# Shaping a minibinder against a Nocardia carrier domain-containing protein

The starting design was a helical minibinder of 64 residues, with its second and third helices laid against a carrier domain-containing protein from Nocardia.

Target sequence: MPHAPHRPGPRPIMITATAIADLITGLDIDLDPATLAPDLPLDQQGLDSMDITTLLIAVEKTFAVKIPTTDADETLTLNQLADHINSVHR

Starting binder: EEEEELEELTKELLREVRLFFPPRNVRQFKRFIRENDDDDIVRRYLEYVKVLVRKKIRRRRRRR

This is the structural model for those sequences.
Amino acid sequence: MPHAPHRPGPRPIMITATAIADLITGLDIDLDPATLAPDLPLDQQGLDSMDITTLLIAVEKTFAVKIPTTDADETLTLNQLADHINSVHR
Amino acid sequence: EEEEELEELTKELLREVRLFFPPRNVRQFKRFIRENDDDDIVRRYLEYVKVLVRKKIRRRRRRR
Repeated sequence: MPHAPHRPGPRPIMITATAIADLITGLDIDLDPATLAPDLPLDQQGLDSMDITTLLIAVEKTFAVKIPTTDADETLTLNQLADHINSVHR
Repeated sequence: EEEEELEELTKELLREVRLFFPPRNVRQFKRFIRENDDDDIVRRYLEYVKVLVRKKIRRRRRRR
């Protein structure tokens, strides 16, 4: 328990690229999320633009955020999604 | 009535998806609509897909 940086009480856990990738298993995309590199564009890892769109909707629904439609481009990475979510939750 | 309006919007966008995207994306689009019964979620999906379609249309002028 101890530990720890002395953060005040309970606060939300930072969202990780892994948490976002895990959404893929629920989206009927035939891809193992463990194979995804969080720093590479998703479209270089087997997701096309429609796959990425489906993932973005799941992120908006799951984390209660809005992601600009311009971010639905091929250059989006899991780390960028995580950074966006964490910046909104602060 | 709102369900009928959303179905019409979906059919209109599906026509464009068929024109500009390969069959695998068409199946994806149809599957997403079928599997999601939340109108707000479906409307957000259509908004994203419309952006993708507009990008394809802008590269292809109808006069060419």

On binder helix 2, R24 and R31 formed salt bridges with target D48 and D28, N25 and Q28 lay against target M50, and F32 covered target T54 and I57. On helix 3, Y45, Y48, V49 and L52 extended the packing around target M50, T53 and I57, while binder R44 paired with target E60.

All structures and binding changes here were computed, not measured. Each round made several replacements in the best binder so far, called the template.

## Round 1: R31E/Y48L/V49E/V51L

With R31E/Y48L/V49E/V51L, predicted affinity fell sharply. The variant could not be placed reliably, leaving only the old contacts as clues. Binder R31 had paired with target D28 and binder V49 had touched target M50, so the glutamates probably brought repulsion and a buried charge. Leucine also could not reproduce the hydrogen bonds from binder Y48 to target E60 and the I67 backbone.

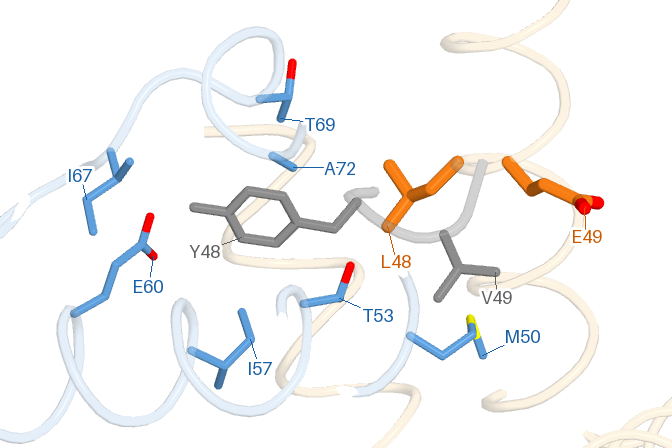
Y48L/V49E overlaid on the earlier pose near target M50, E60 and I67, with old side chains gray, new ones orange and target residues blue. Dashes in these pictures mark polar contacts in a single prediction; the description keeps to bonds found in a majority of the models.

## Round 2: Q28A/F29V/R44D/V49M

Q28A/F29V/R44D/V49M was scored, and the verdict was a large predicted loss. Binder A28 gave up the contacts with target M50 and D51. Binder D44 found target K66 but sat close to the like-charged E60, its former partner. These costs apparently outweighed new packing by binder V29 and M49 against target M50 and T53.

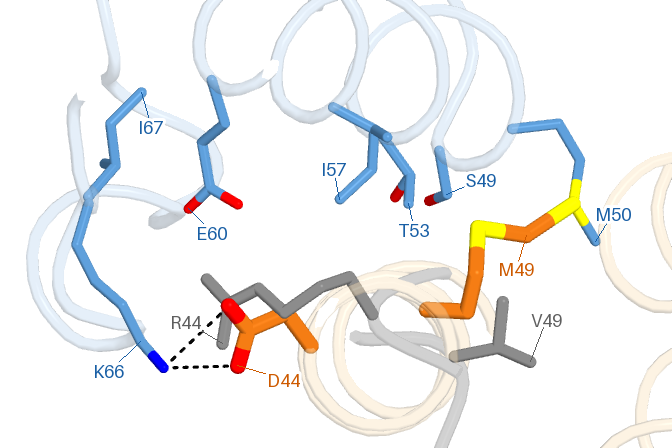
R44D/V49M beside target M50, T53, E60 and K66.

## Round 3: Q28Y/Y45M

The predicted outcome of Q28Y/Y45M was a less stable complex. Binder M45 still reached target T53 and I57, whereas binder Y28 left target M50 and D51 for D28. Either that shift or the loss of the ring at binder position 45 could have been responsible.

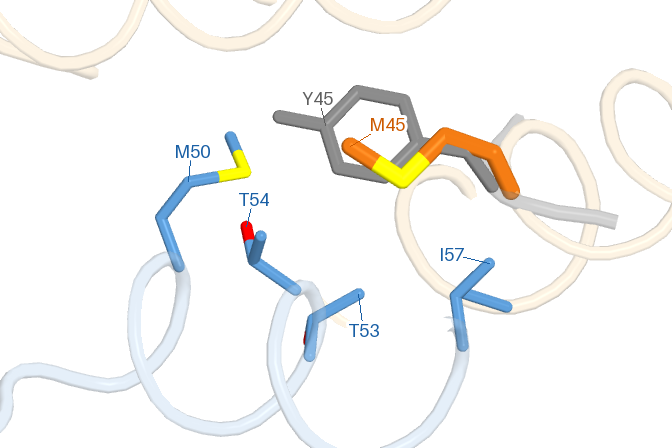
Y45M beside target T53 and I57.

## Round 4: F21Y/V49I/L52M/K55E

Had F21Y/V49I/L52M/K55E gone ahead, the template would have been by far the better predicted binder. No dependable arrangement emerged. Binder V49 and L52 had both rested against target M50, so reshaping them may have spoiled the fit. K55E also put an acid where the binder had grazed target D73.

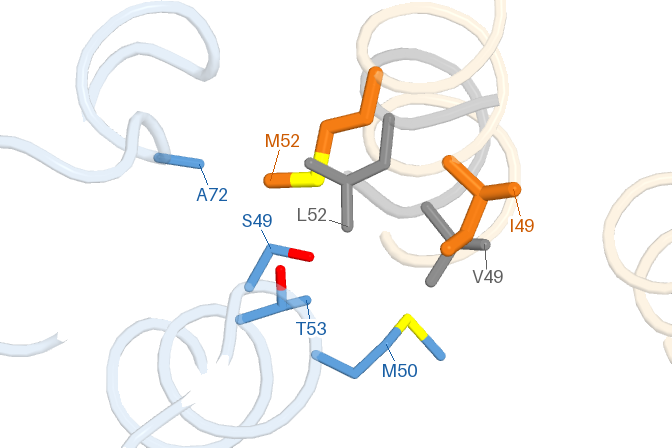
L52M/V49I overlaid on the earlier pose near target S49 and M50.

## Round 5: R24K/Y45F

The R24K/Y45F variant was scored against the template, and its predicted binding was judged better. Binder K24 bridged to target D51 as well as D48. Binder F45 kept target T53 and I57 and added M50, plausibly because a ring without a hydroxyl suited this largely nonpolar patch. Their separate effects were unknown, and both entered the template.

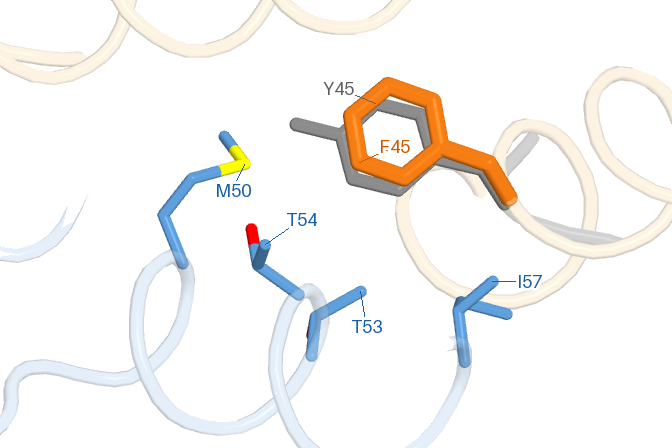
Y45F beside target M50, T53 and I57.

## Round 6: N25I/K55Y

With N25I/K55Y, computed affinity dropped. Binder I25 still touched target D48 and M50 but lost the hydrogen bond to D48. Binder Y55 leaned on target E74, giving up the template's salt bridge to target D73, and binder K24 lost target D51. Packing seemed a poor exchange for polar bonds to these acids.

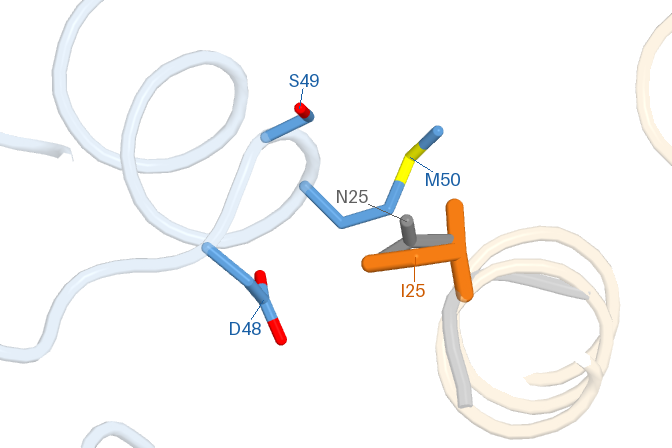
N25I near target D48 and M50, with the old binder overlaid on the new pose.

## Round 7: N25P/Y48I/V49A/L52F

Scoring N25P/Y48I/V49A/L52F returned a predicted gain. Where binder L52 had reached only target S49, the phenylalanine also met target I52, A72, D73 and E74. Binder I48 lost the tyrosine's hydrogen bonds but kept target T53 and L56, and binder P25 and A49 stayed against target M50.

Moving the aromatic bulk one turn along helix 3 may have improved the fit, although no replacement was tested alone. All four were carried forward.

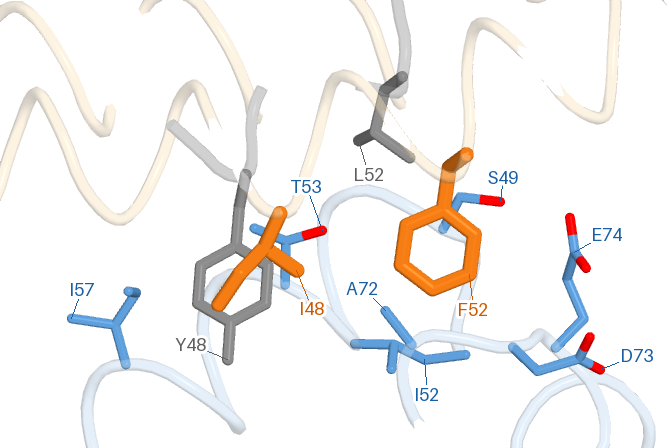
Y48I/L52F beside target S49, I52, T53 and A72 to E74.

## Round 8: Q28E/F32L/I41Q/V51H

Q28E/F32L/I41Q/V51H greatly destabilized the modelled complex, and its geometry became uncertain. Binder F32 and I41 had both touched target I57, and binder V51 had met target T69 and A72. Smaller or more polar side chains probably weakened this packing, while Q28E added negative charge near an acidic surface.

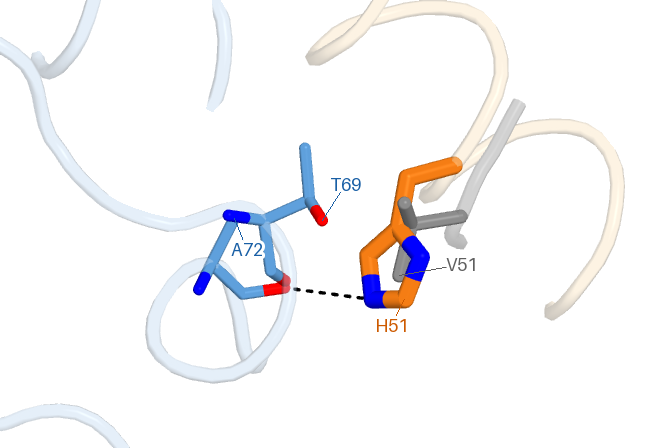
V51H beside target T69 and A72.

## Round 9: F21T/F29L/F45T/R59Y

Adopting F21T/F29L/F45T/R59Y would have left predicted binding far below the template's. The new contacts could not be trusted, but the replacements removed rings that had covered target M50, T53 and I57, along with the salt bridge from binder R59 to target E74. Any of these losses could have mattered.

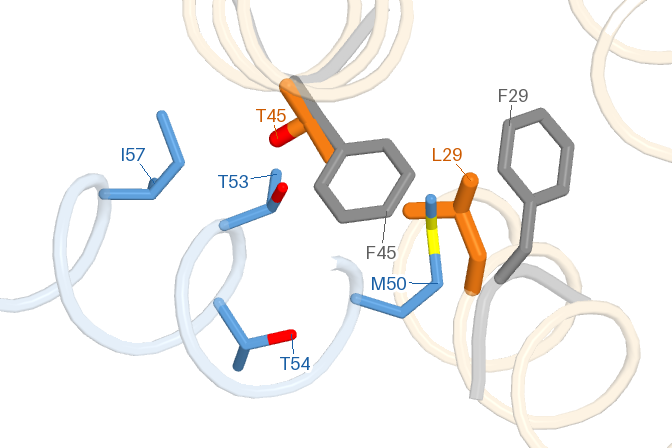
F45T/F29L beside target M50, T53 and I57.

## Round 10: R44V/F45I

Against the template, the predicted binding of R44V/F45I was judged far worse, with no reliable placement. Valine could supply neither the salt bridge from binder R44 to target E60 nor its hydrogen bond to the target I67 backbone. Isoleucine probably covered target T53 and I57 less well than the ring had.

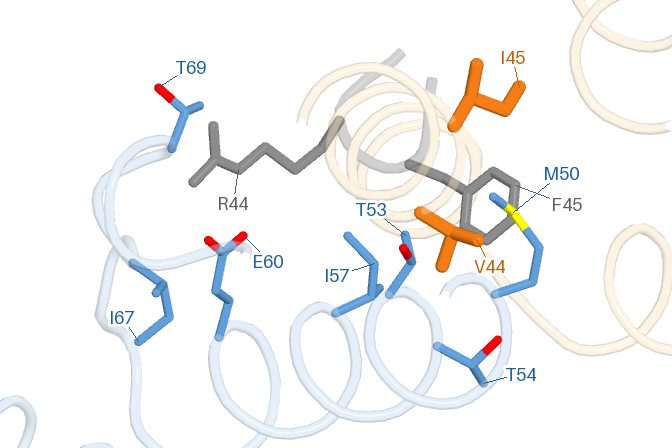
R44V/F45I overlaid on the earlier pose near target T53, I57, E60 and I67.

## Round 11: F32L/R44E

With F32L/R44E, expected affinity fell steeply, and the binder's position was unresolved. As in round 2, an acid at binder position 44 probably repelled target E60. The loss of the helix 2 ring over target T54 and I57 may also have contributed.

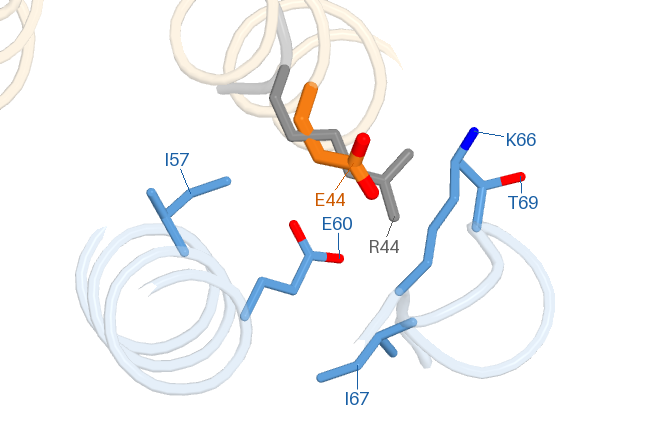
R44E beside target E60, K66 and I67.

## Round 12: R44K/F52A

The computed verdict on R44K/F52A was a heavy loss, without a dependable structure. Alanine was presumably too short to span the target surface between S49 and E74 as binder F52 had. Lysine kept the positive charge but lacked arginine's forked hydrogen-bonding group, so it could not be assumed harmless.

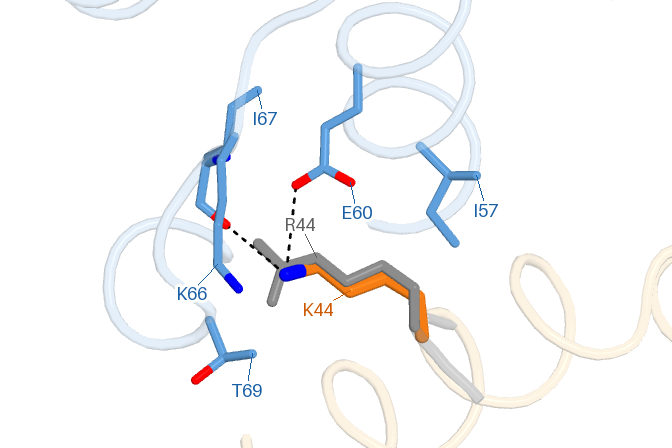
R44K beside target I57, E60 and I67.

## Round 13: E2L/Q28G/I41T/R64Q

The predicted outcome of E2L/Q28G/I41T/R64Q was a more stable complex. Binder T41 exchanged packing against target I57 and K61 for a hydrogen bond to K61, which may have helped. Binder G28 lost a hydrogen bond to target T54 and only grazed M50, while binder positions 2 and 64 made no lasting contact. The contacts did not fully explain the gain. All four replacements joined the template.

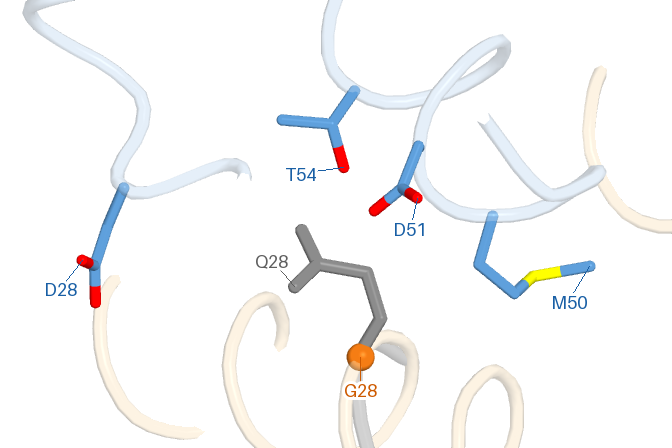
Q28G beside target M50, D51 and T54.

## Round 14: L19K/F21N/P25Q/T41I

Had L19K/F21N/P25Q/T41I been adopted, predicted binding would have been much weaker. Binder Q25 added a hydrogen bond to target S49, binder I41 lost the one to target K61, and binder K19 and N21 made no stable contact. Such modest changes left the size of the drop unexplained, though losing proline's rigidity was one possibility.

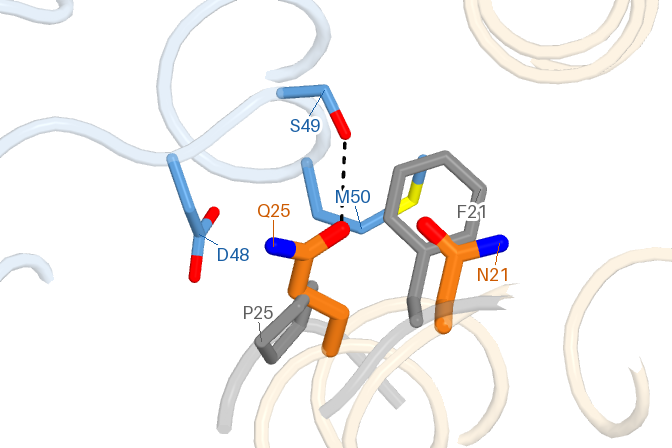
P25Q/F21N beside target D48, S49 and M50.

## Round 15: F45V/A49G

F45V/A49G was compared with the template, and its modelled binding was far worse. Binder V45 kept target I57 but lost T53, and binder G49 lost target M50. Binder P25 also came away as L13 and V26 moved onto that methionine. Removing bulk from helix 3 seemed to have shifted the binder, and glycine may have loosened the helix.

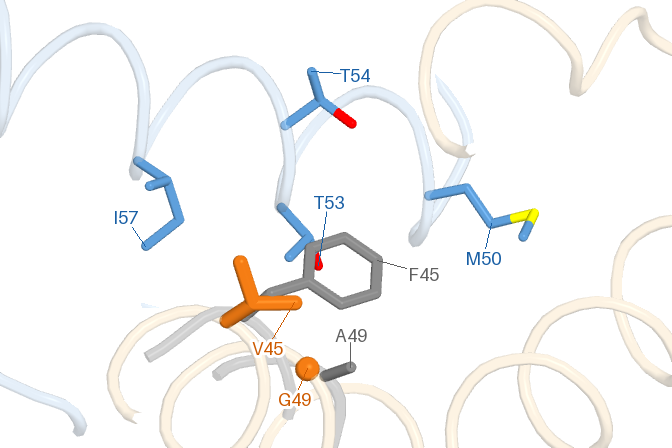
F45V/A49G beside target M50, T53 and I57.

## Round 16: R31N/T41W/F45H/F52N

With R31N/T41W/F45H/F52N, predicted affinity plunged, and no credible arrangement was found. Two central phenylalanines became polar, probably undermining the packing along helix 3. The binder also gave up the side chains that had bonded to target D28 and K61.

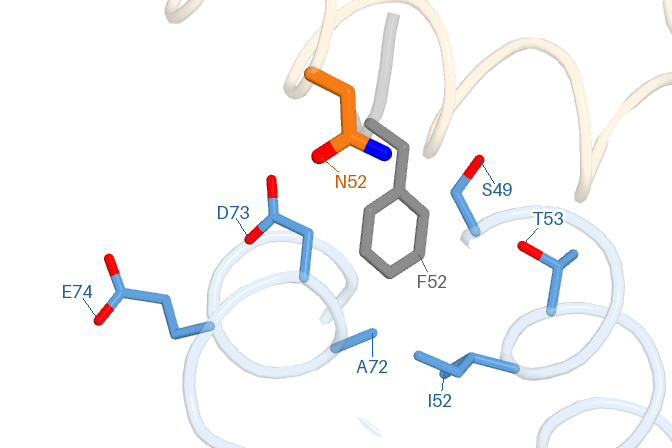
F52N beside target S49, I52 and A72 to E74.

## Round 17: V17M/L19K

V17M/L19K was scored, and the predicted verdict was roughly neutral. Both positions lay on binder helix 1 and had lacked persistent target contacts. Binder M17 now reached target M50, with no evident net benefit, while binder K19 stayed clear. This suggested that L19K was not the main problem in round 14. The template was retained.

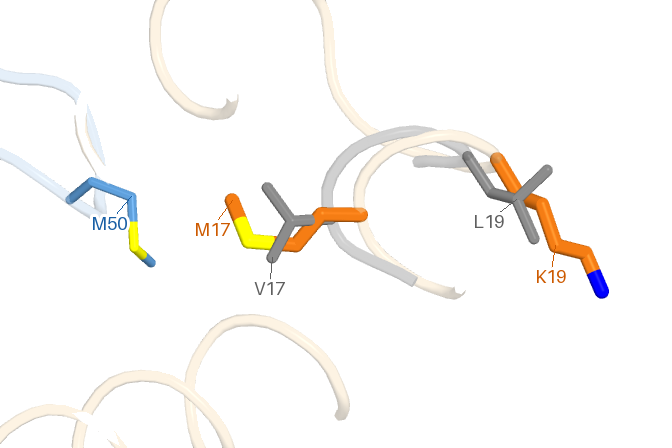
V17M/L19K shown with target M50.

## The final design

The best design came from round 13, and its predicted binding was far better than the start's, with a confidently modelled interface. It carried E2L/R24K/N25P/Q28G/I41T/Y45F/Y48I/V49A/L52F/R64Q.

Final binder: ELEEELEELTKELLREVRLFFPPKPVRGFKRFIRENDDDDTVRRFLEIAKVFVRKKIRRRRRRQ

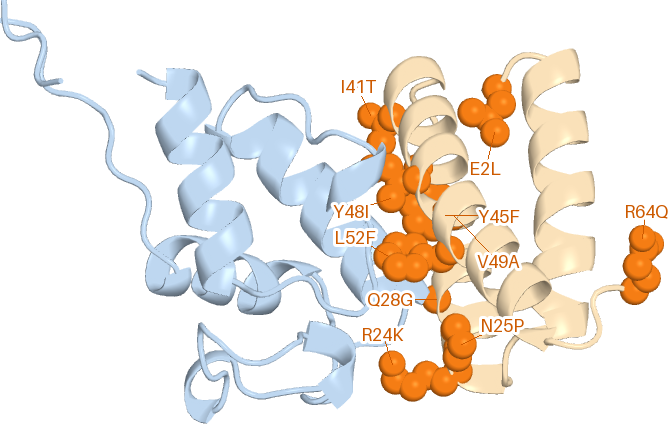
The final complex, with the target pale blue, the binder pale orange and side chains that differ from the start as orange spheres.

## What this target wanted from a binder

The predictions favored a nonpolar centre built on binder phenylalanines: F32 over target T54 and I57, F45 over target T53 and I57, and F52 between target S49, I52 and the A72 to E74 loop. Binder P25, F29 and A49 surrounded target M50. Aliphatic side chains filled out helix 3, with I48 against target T53 and L56, and V51 against target T69 and A72.

Around that centre, they favored positive charges facing the target's acids: binder K24 for target D48 and D51, R31 for target D28, R44 for target E60, K55 for target D73 and R59 for target E74. The small, polar binder T41 provided a hydrogen bond to target K61.

Because replacements always came in groups, these preferences remained inferences. The patterns to avoid were adding acids to the binding face, trading polar bonds to the target's acids for packing alone around binder positions 25 and 55 together, and putting smaller or more polar side chains in place of the phenylalanines at binder positions 32, 45 and 52.